# Designing a nanobody against a CDGSH iron-sulfur domain protein

Target, CDGSH iron-sulfur domain-containing protein 3, mitochondrial-like: MTSLLVKAVRQSRAQLPVIRVVRGFCSPLVAAKAPMQVELKADKKYSWCSCGRSKKQPFCDGSHKGSGMSPHRFRLEEEIPEAFLCCCKQTSTPPFCDGTHATEKVQSAEIGKPL

Starting nanobody, numbered sequentially along the chain: EVQVVESGGGLVQPGGSLRLSCAASGFGSRFRGLIIGWYRQAPGNQHERVAIIFGNGYAEYPDSVKGRFTISRDNAKNTGYLQMNSLKSEDTAVYYCATLLIYSGTDATRYWGQGTQVTVSS

The predicted pose of the binder on its target:
Amino acid sequence: MTSLLVKAVRQSRAQLPVIRVVRGFCSPLVAAKAPMQVELKADKKYSWCSCGRSKKQPFCDGSHKGSGMSPHRFRLEEEIPEAFLCCCKQTSTPPFCDGTHATEKVQSAEIGKPL
Amino acid sequence: EVQVVESGGGLVQPGGSLRLSCAASGFGSRFRGLIIGWYRQAPGNQHERVAIIFGNGYAEYPDSVKGRFTISRDNAKNTGYLQMNSLKSEDTAVYYCATLLIYSGTDATRYWGQGTQVTVSS
């Protein structure tokens, strides 16, 4: 992440009470109603899809452009052979499932739409 | 400093019950965010997950133990539990508790205990 981008955001902050211009707070789309089990290797960089638009869930494929969201990048110190990555995009602990997919709110949602 | 310790294994007759405990220390208030899983391994086999419970209490089980095993957690005691009922000889294995600690949503580390032996034999 470049310091230029951070500077621009801080310098332009006047009082934008609620406006889509600031960082694009679009709601993520529900990509699936269950997490995806994956093997995560140590010291490998991953990009988790935060917006729900990727066709290669749970990972980013570039579809986040225009959503105002960026992928969640992470790297592990130790491998996790059986990790559960969120695909409902409503977890409180991205990129990992916290069980939110099982709530009535997510289970009644329409795939491909925001909650 | 972080430790996960299983206990509660032992020898039991078919049809019996055992309750395994997974004491997690060193996590403090972060224990509420752990994903806790119970796994077992019998000689010659790979690890099999027999239960998983998420931070919000949602739990899942494979068909081999569904209806007989129940995973739970007590956040006040920093402990997870596996209640095993109607035990069969096929349940004989070393049982491991595994936890996944999630840091601010950017990093995660999995911690395993040393295992506890469960033997179901007449």
């Amino acid at each position: 992440m470049t310091s230029l981008l951070v500077k621009a955001v801080r310098q332009s902050r006047a009082q934008l009470p609620v406006i889509r211009v600031v960082r694009g707070f679009c709601s993520p789309l529900v990509a699936a109603k269950a997490p995806m089990q994956v093997e995560l290797k140590a010291d490998k960089k991953y990009s988790w899809c935060s917006c729900g638009r990727s066709k290669k869930q749970p990972f980013c494929d570039g579809s986040h452009k225009g959503s105002g969201m960026s992928p969640h990048r992470f790297r592990l110190e130790e491998e996790i052979p059986e990790a559960f990555l969120c695909c409902c995009k409503q977890t409180s602990t991205p990129p990992f499932c916290d069980g939110t997919h099982a709530t009535e709110k997510v289970q009644s949602a329409e795939i491909g739409k925001p909650l | 400093e972080v430790q996960v310790v299983e206990s509660g294994g032992g020898l039991v007759q078919p049809g019996g019950s055992l309750r395994l405990s997974c004491a997690a220390s060193g996590f403090g208030s972060r224990f509420r965010g752990l994903i806790i899983g119970w796994y077992r391994q019998a000689p010659g086999n790979q690890h099999e997950r027999v239960a998983i419970i998420f931070g919000n209490g949602y739990a899942e089980y494979p068909d081999s133990v569904k209806g007989r095993f129940t995973i739970s957690r007590d956040n006040a005691k920093n402990t997870g539990y596996l209640q095993m009922n109607s035990l069969k000889s096929e349940d004989t294995a070393v049982y491991y508790c595994a936890t996944l600690l999630i840091y601010s949503g950017t990093d995660a580390t999995r911690y395993w205990g040393q295992g506890t032996q469960v033997t179901v034999s007449s």

All structures and binding outcomes here are computed predictions, and none has been measured.

## CDR2 and CDR3

The binder's F54 in CDR2 rests on target F84, C97, D98 and G99. In CDR3, I102 touches target T93 and F96, and D107 grazes target R75. What does F54Y+I102A+D107G do?

It is predicted to bind worse than the start, which is kept. No reliable complex emerges. Alanine may give up useful hydrophobic contact, but the three effects cannot be separated.

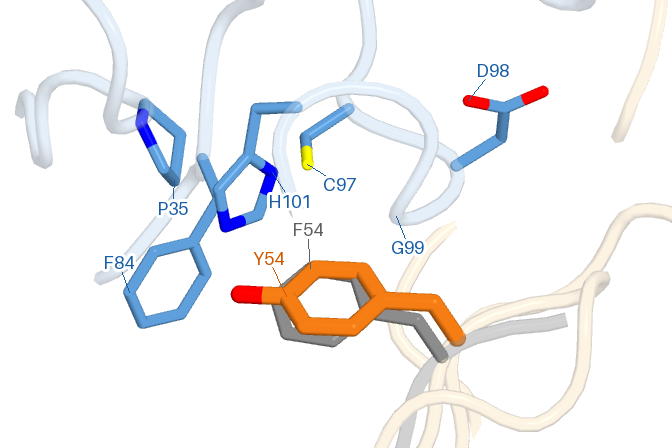
F54Y near target F84, C97 and H101, with the old side chain gray, the new one orange and target residues blue. These views use one predicted model apiece and draw its polar contacts as dashes; the text follows the consensus of the predictions, so the two can differ.

Near F54, the binder's Y58 lies against target H101 and A102, while G105 in CDR3 skims target H72, P94 and P95. How does F54L+Y58F+G105Y fare?

This step underperforms in silico and is dropped. Its placement is uncertain, so the lost ring, the lost hydroxyl and the added bulk all remain possible causes.

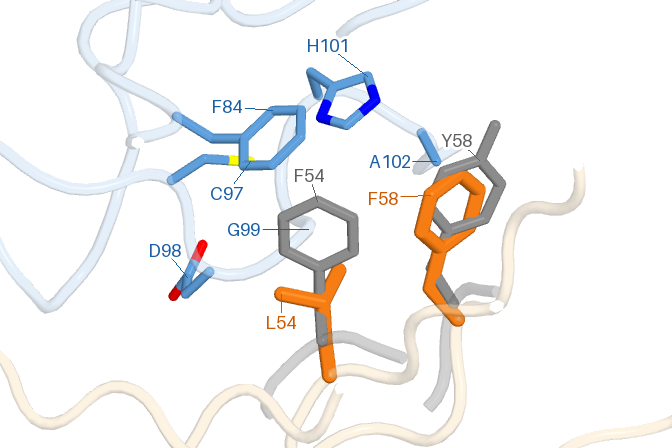
F54L+Y58F laid onto the earlier pose, near target F84, H101 and A102.

The binder's T106 in CDR3 lightly touches target H72, F74 and R75. Does removing a methyl group with T106S matter?

Predicted binding is about the same, so threonine stays. S106 settles against target F74, while the binder's N56 loses its backbone hydrogen bond with target D98. Gain and loss may cancel.

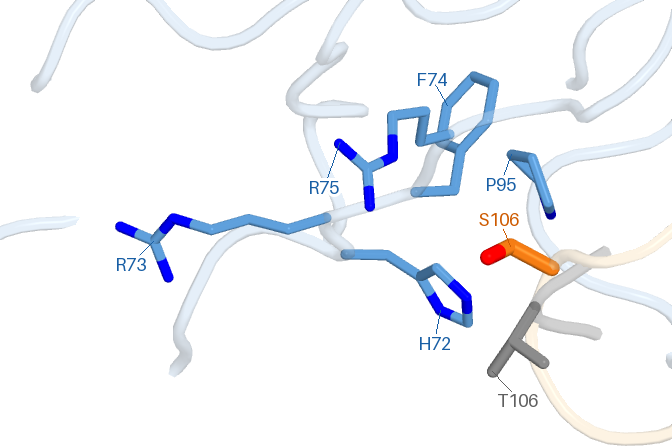
T106S beside target H72, F74 and R75.

## CDR1 and the base of CDR3

In CDR1, I35 only just reaches target C97. What follows from I35V?

The variant performs like the start in silico and is not adopted. Valine also grazes C97, suggesting that isoleucine's extra carbon contributes little.

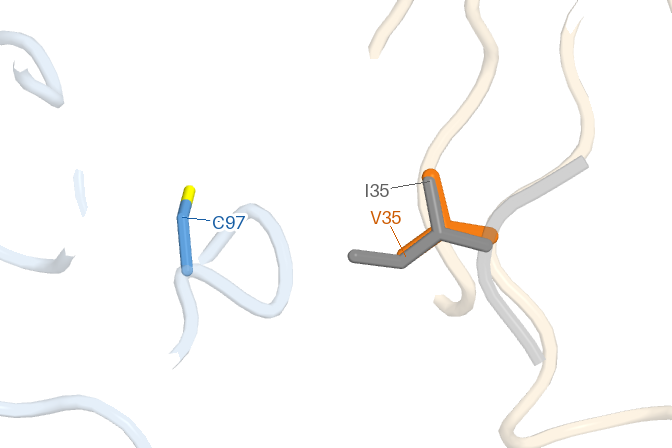
I35V beside target C97.

The binder's R110, at the base of CDR3, hydrogen-bonds to the backbone of target E82. What happens when R110E reverses its charge?

The design is predicted to bind worse, and arginine stays. The new contacts are unresolved, but glutamate cannot donate that bond and may be repelled by target E79 and E82.

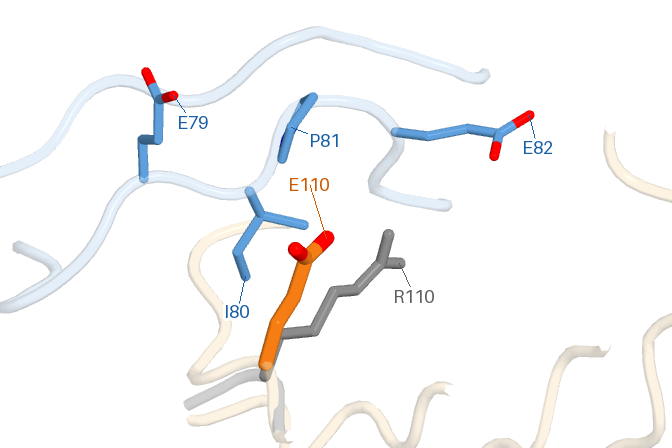
R110E laid onto the earlier pose, near target E79, I80, P81 and E82.

## Around target F84 and F96 to A102

The binder's F54 covers the patch around target F84, Y58 meets the target helix at H101 and A102, and T109 in CDR3 brushes target E78. How does F54M+Y58S+T109N compare?

It underperforms the start in silico and is set aside, with no dependable binding geometry. Removing both aromatic rings plausibly costs packing, though neither mutation is tested alone.

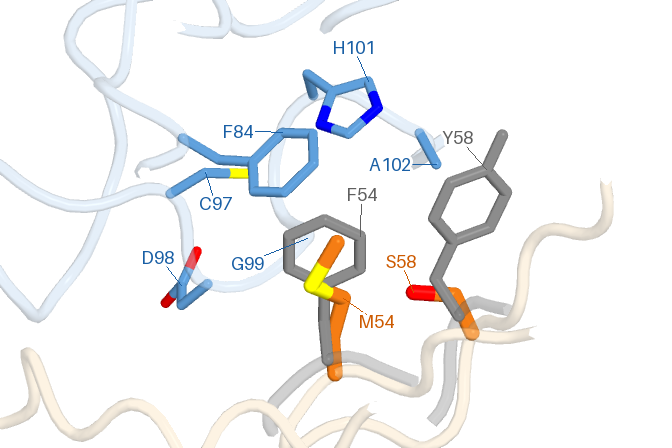
F54M+Y58S laid onto the earlier pose, near target F84, H101 and A102.

G55 in CDR2 makes faint contact with target D98, and the binder's I102 leans on target T93 and F96. What does G55A+I102M bring?

The pair is predicted to bind better and gives the best design so far. A55 still only grazes D98, and M102 touches F96 without T93, so the contacts do not explain the gain. Alanine might steady its loop, or flexible methionine might fit more easily.

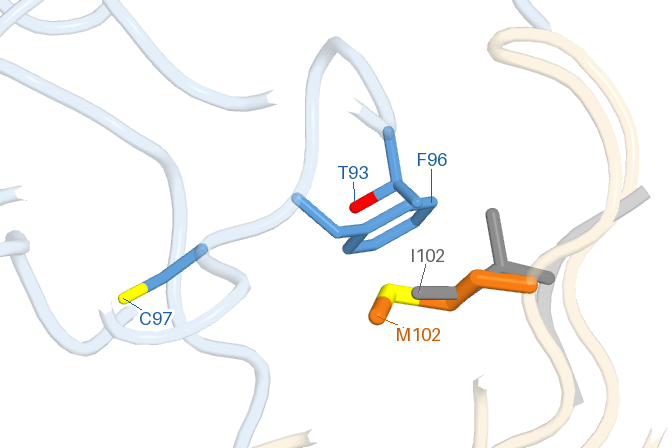
I102M beside target T93, F96 and C97.

G28 in CDR1 has no lasting target contact, F54 sits on target F84 and C97 to G99, and M102 rests on target F96. What is the effect of G28T+F54Y+M102V?

Predicted binding hardly changes, and none of these is carried forward. Y54 exchanges target F84 for H101, while T28 and V102 make no steady contact. The binder's L34 gains target T93 and F96, and its R110 gains target I80, perhaps compensating. Tyrosine at 54 is thus tolerated in this combination.

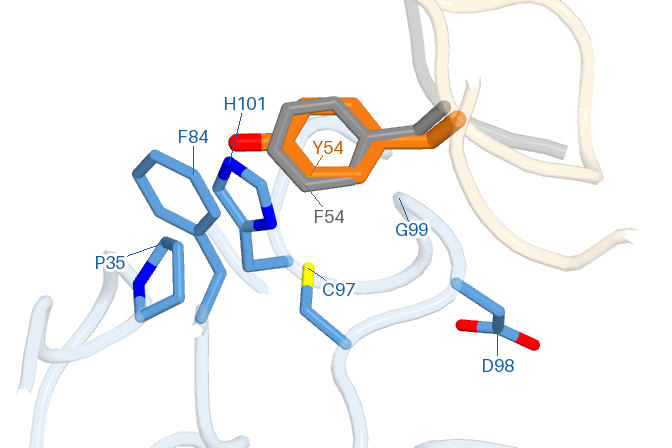
F54Y among target F84, C97, D98, G99 and H101.

The binder's Y58 lies on target H101 and A102, and L100 in CDR3 contacts target I80 and F96. How does Y58R+L100V perform?

It is predicted to bind far worse and is discarded. No trustworthy arrangement is found. Arginine may replace the ring poorly, and the shorter valine may fail to span its hydrophobic partners.

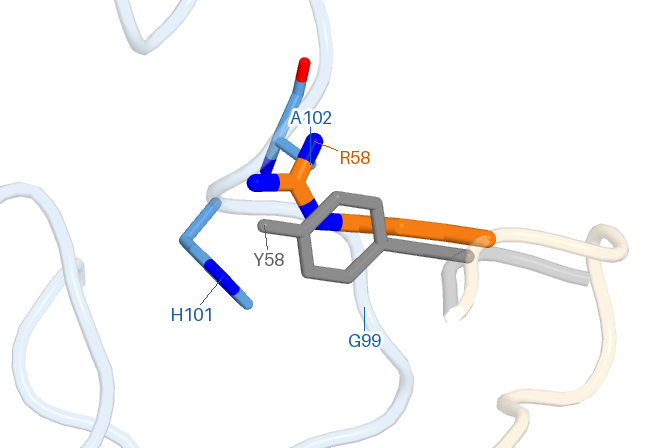
Y58R laid onto the earlier pose, near target G99, H101 and A102.

The binder's F54 ring spans target F84 and C97 to G99. What does F54L do on its own?

It underperforms by a wide margin in silico, so phenylalanine stays. Although the variant cannot be placed reliably, this step isolates the position. Hydrophobicity alone seems insufficient: a flat ring probably covers this surface in a way that branched leucine cannot.

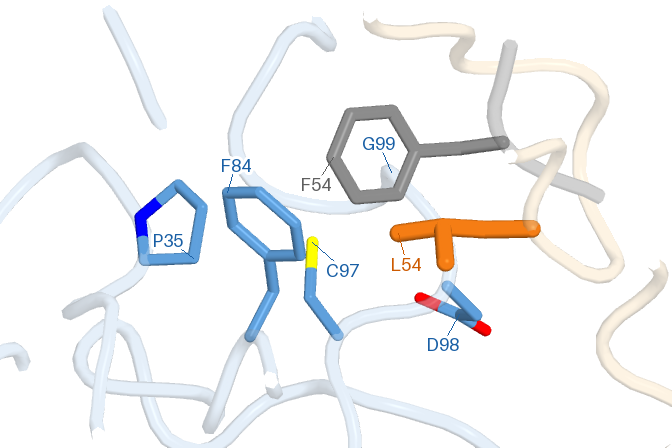
F54L near target P35, F84 and C97 to G99.

## Along CDR3 and across CDR2

In the best design so far, T106 rests against target F74. What comes of enlarging it with T106Y?

The two designs are about level in silico, and threonine is retained. Y106 lies against target H72 instead, and the binder shifts. With serine also tolerated, side-chain size seems to matter little here.

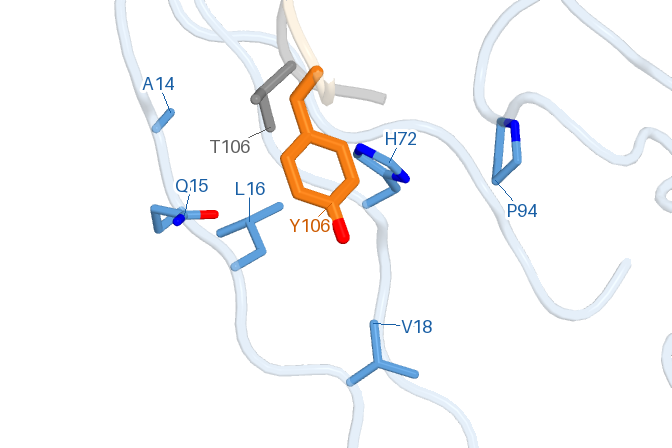
T106Y near target L16, H72 and P94, with the old binder laid onto the new pose.

In CDR3, A108 sits against target F96 and T109 brushes target E78. How does A108I+T109Y fare?

Predicted binding is worse, and both mutations are dropped. The geometry is uncertain. Isoleucine may crowd the space beside F96, but the tyrosine could also be responsible.

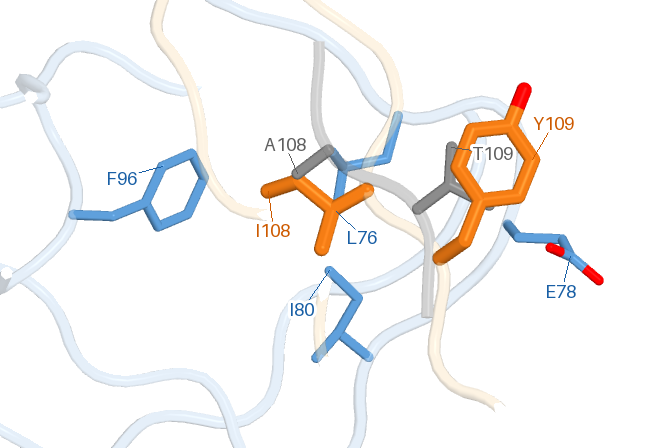
A108I+T109Y near target L76, E78, I80 and F96.

I52 in CDR2 contacts target F84, while G105 now skims target H72 and F74, and R110 leans on target P81. What does I52Y+G105Y+R110T do?

This step is predicted to bind far worse and is not kept. No clear complex shows why, though either tyrosine could be too bulky, and replacing glycine could restrict the loop.

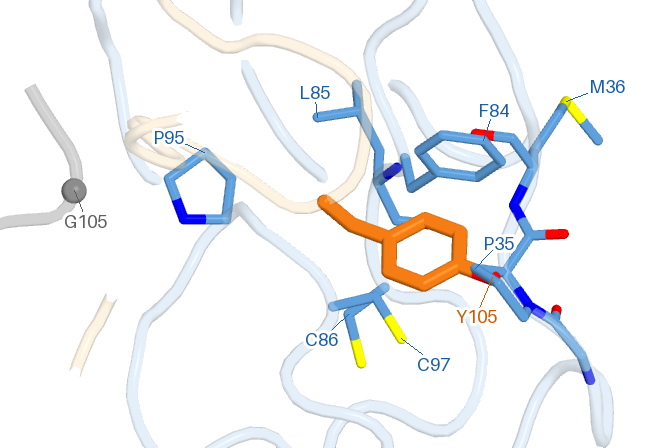
G105Y laid onto the earlier pose, near target P35, F84, P95 and C97.

Beside F54 and its patch around target F84, the binder's N56 pairs backbone to backbone with target D98. It also touches target G99 and hydrogen-bonds to its backbone. What follows from F54Y+N56Y?

The variant underperforms heavily in silico and is rejected, its contacts unresolved. Since Y54 is tolerated in another combination, N56Y is the likelier cause, perhaps because a large ring disrupts close hydrogen bonding.

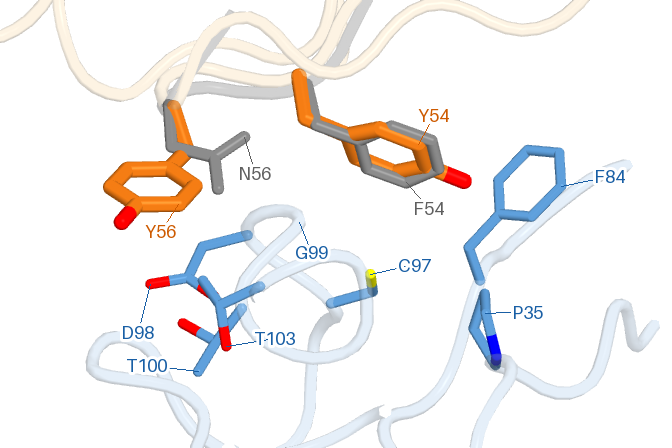
F54Y+N56Y laid onto the earlier pose, near target F84, D98, G99 and T100.

## Around target C97 and F74 to P81

The binder's I35 grazes target C97, D107 now has no steady partner, and T109 brushes target E78. How does I35T+D107E+T109R compare?

It is predicted to bind far better and becomes the best design so far. T35 hydrogen-bonds to the backbone of target C97, which isoleucine and valine side chains cannot do. E107 touches target E77 despite their like charges, and R109 has no stable contact.

The binder also shifts. Its M102 gains target F74 and P95, its T106 forms a backbone hydrogen bond with target R75, and its framework Y39 loses packing against target E82. The new bonds and packing plausibly drive the gain, but no single mutation can take the credit.

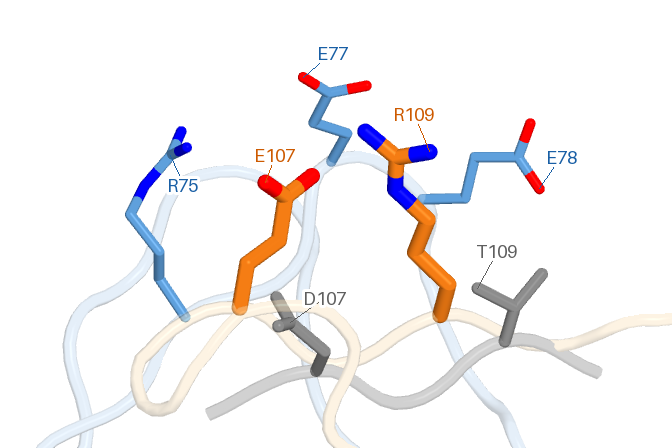
D107E+T109R beside target R75, E77 and E78.

In this arrangement, the binder's R110 lies against target I80. What does R110L change?

It outperforms the best design so far in silico and is carried forward. L110 only skims target I80 and P81, and the binder's A108 loses contact with target L76, so the contacts offer no clear explanation. Leucine may simply be easier than a charged group to accommodate beside nonpolar residues.

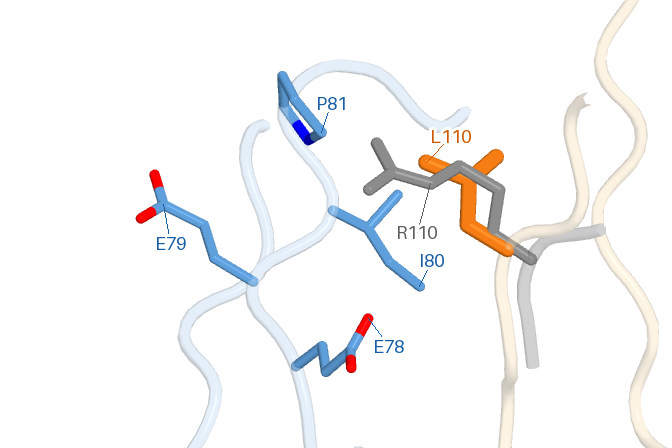
R110L beside target E78, E79, I80 and P81.

The binder's A108 now pairs with the backbone of target R75 and touches target F96, while F54 still covers target F84 and C97 to G99. What happens with F54R+A108W?

Binding is predicted to be far worse, and neither mutation is kept. No reliable placement emerges. Arginine may put charge where a ring fits, and tryptophan may push the paired backbones apart.

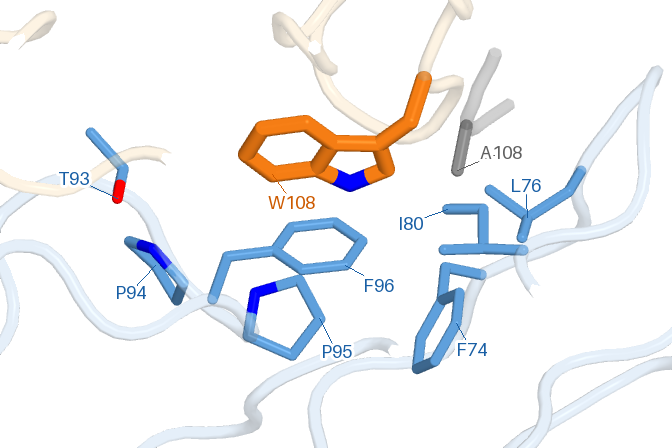
A108W among target F74, L76, I80 and F96.

The binder's E107 sits against target E77, acid beside acid. What is the effect of E107H?

Predicted binding is essentially unchanged, so glutamate stays. H107 rests on target R75, while the binder's L100 loses target A83. The repulsion may be mild, or its relief may be offset by lost packing.

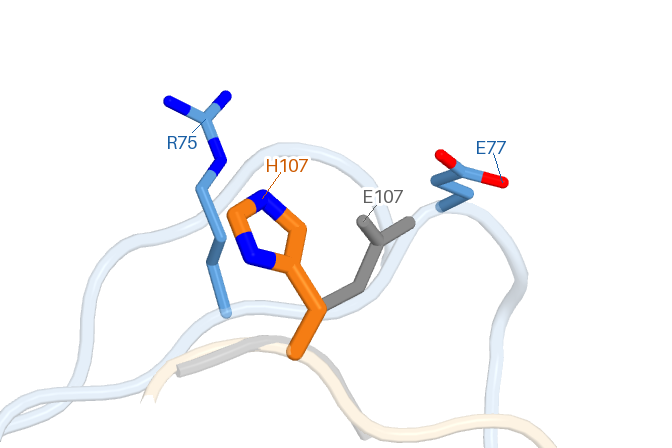
E107H beside target R75 and E77.

## What this target wants from a binder

The best design overall carries I35T+G55A+I102M+D107E+T109R+R110L. Its interface is modelled with confidence, and it is predicted to bind far better than the start.

Final sequence: EVQVVESGGGLVQPGGSLRLSCAASGFGSRFRGLTIGWYRQAPGNQHERVAIIFANGYAEYPDSVKGRFTISRDNAKNTGYLQMNSLKSEDTAVYYCATLLMYSGTEARLYWGQGTQVTVSS

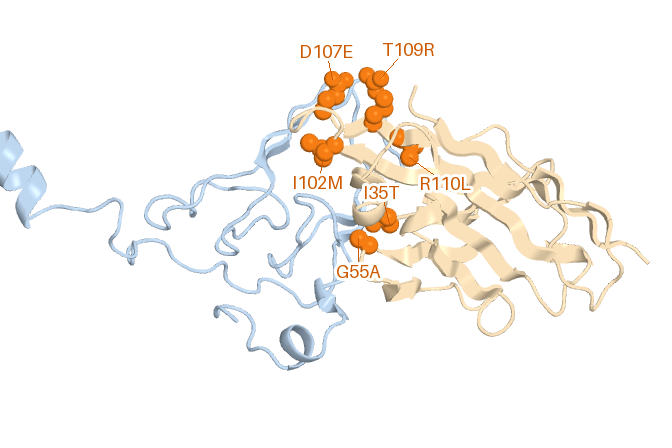
The final complex, with the target pale blue, the binder pale orange and side chains that differ from the start as orange spheres.

The predictions favor an aromatic ring at binder position 54, joined on target F84 by I52, and hydrophobic L100 and M102 with a small A108 around target F96. The binder's Y58 covers the target helix, while framework Y39 and R49 hold target E82 by a hydrogen bond and a salt bridge.

They also favor hydrogen bonds to the target backbone: compact, polar T35 and N56 engage target C97 to G99, and the backbones of T106 and A108 pair with target R75. At the edge, the binder's R109 forms a salt bridge with target E77 in the final model, and leucine is preferred at 110.

The clearest things to avoid are leucine at 54 and glutamate at 110. Combined mutations argue more tentatively against losing the ring at 58 or adding bulk at 52, 56, 105 or 108.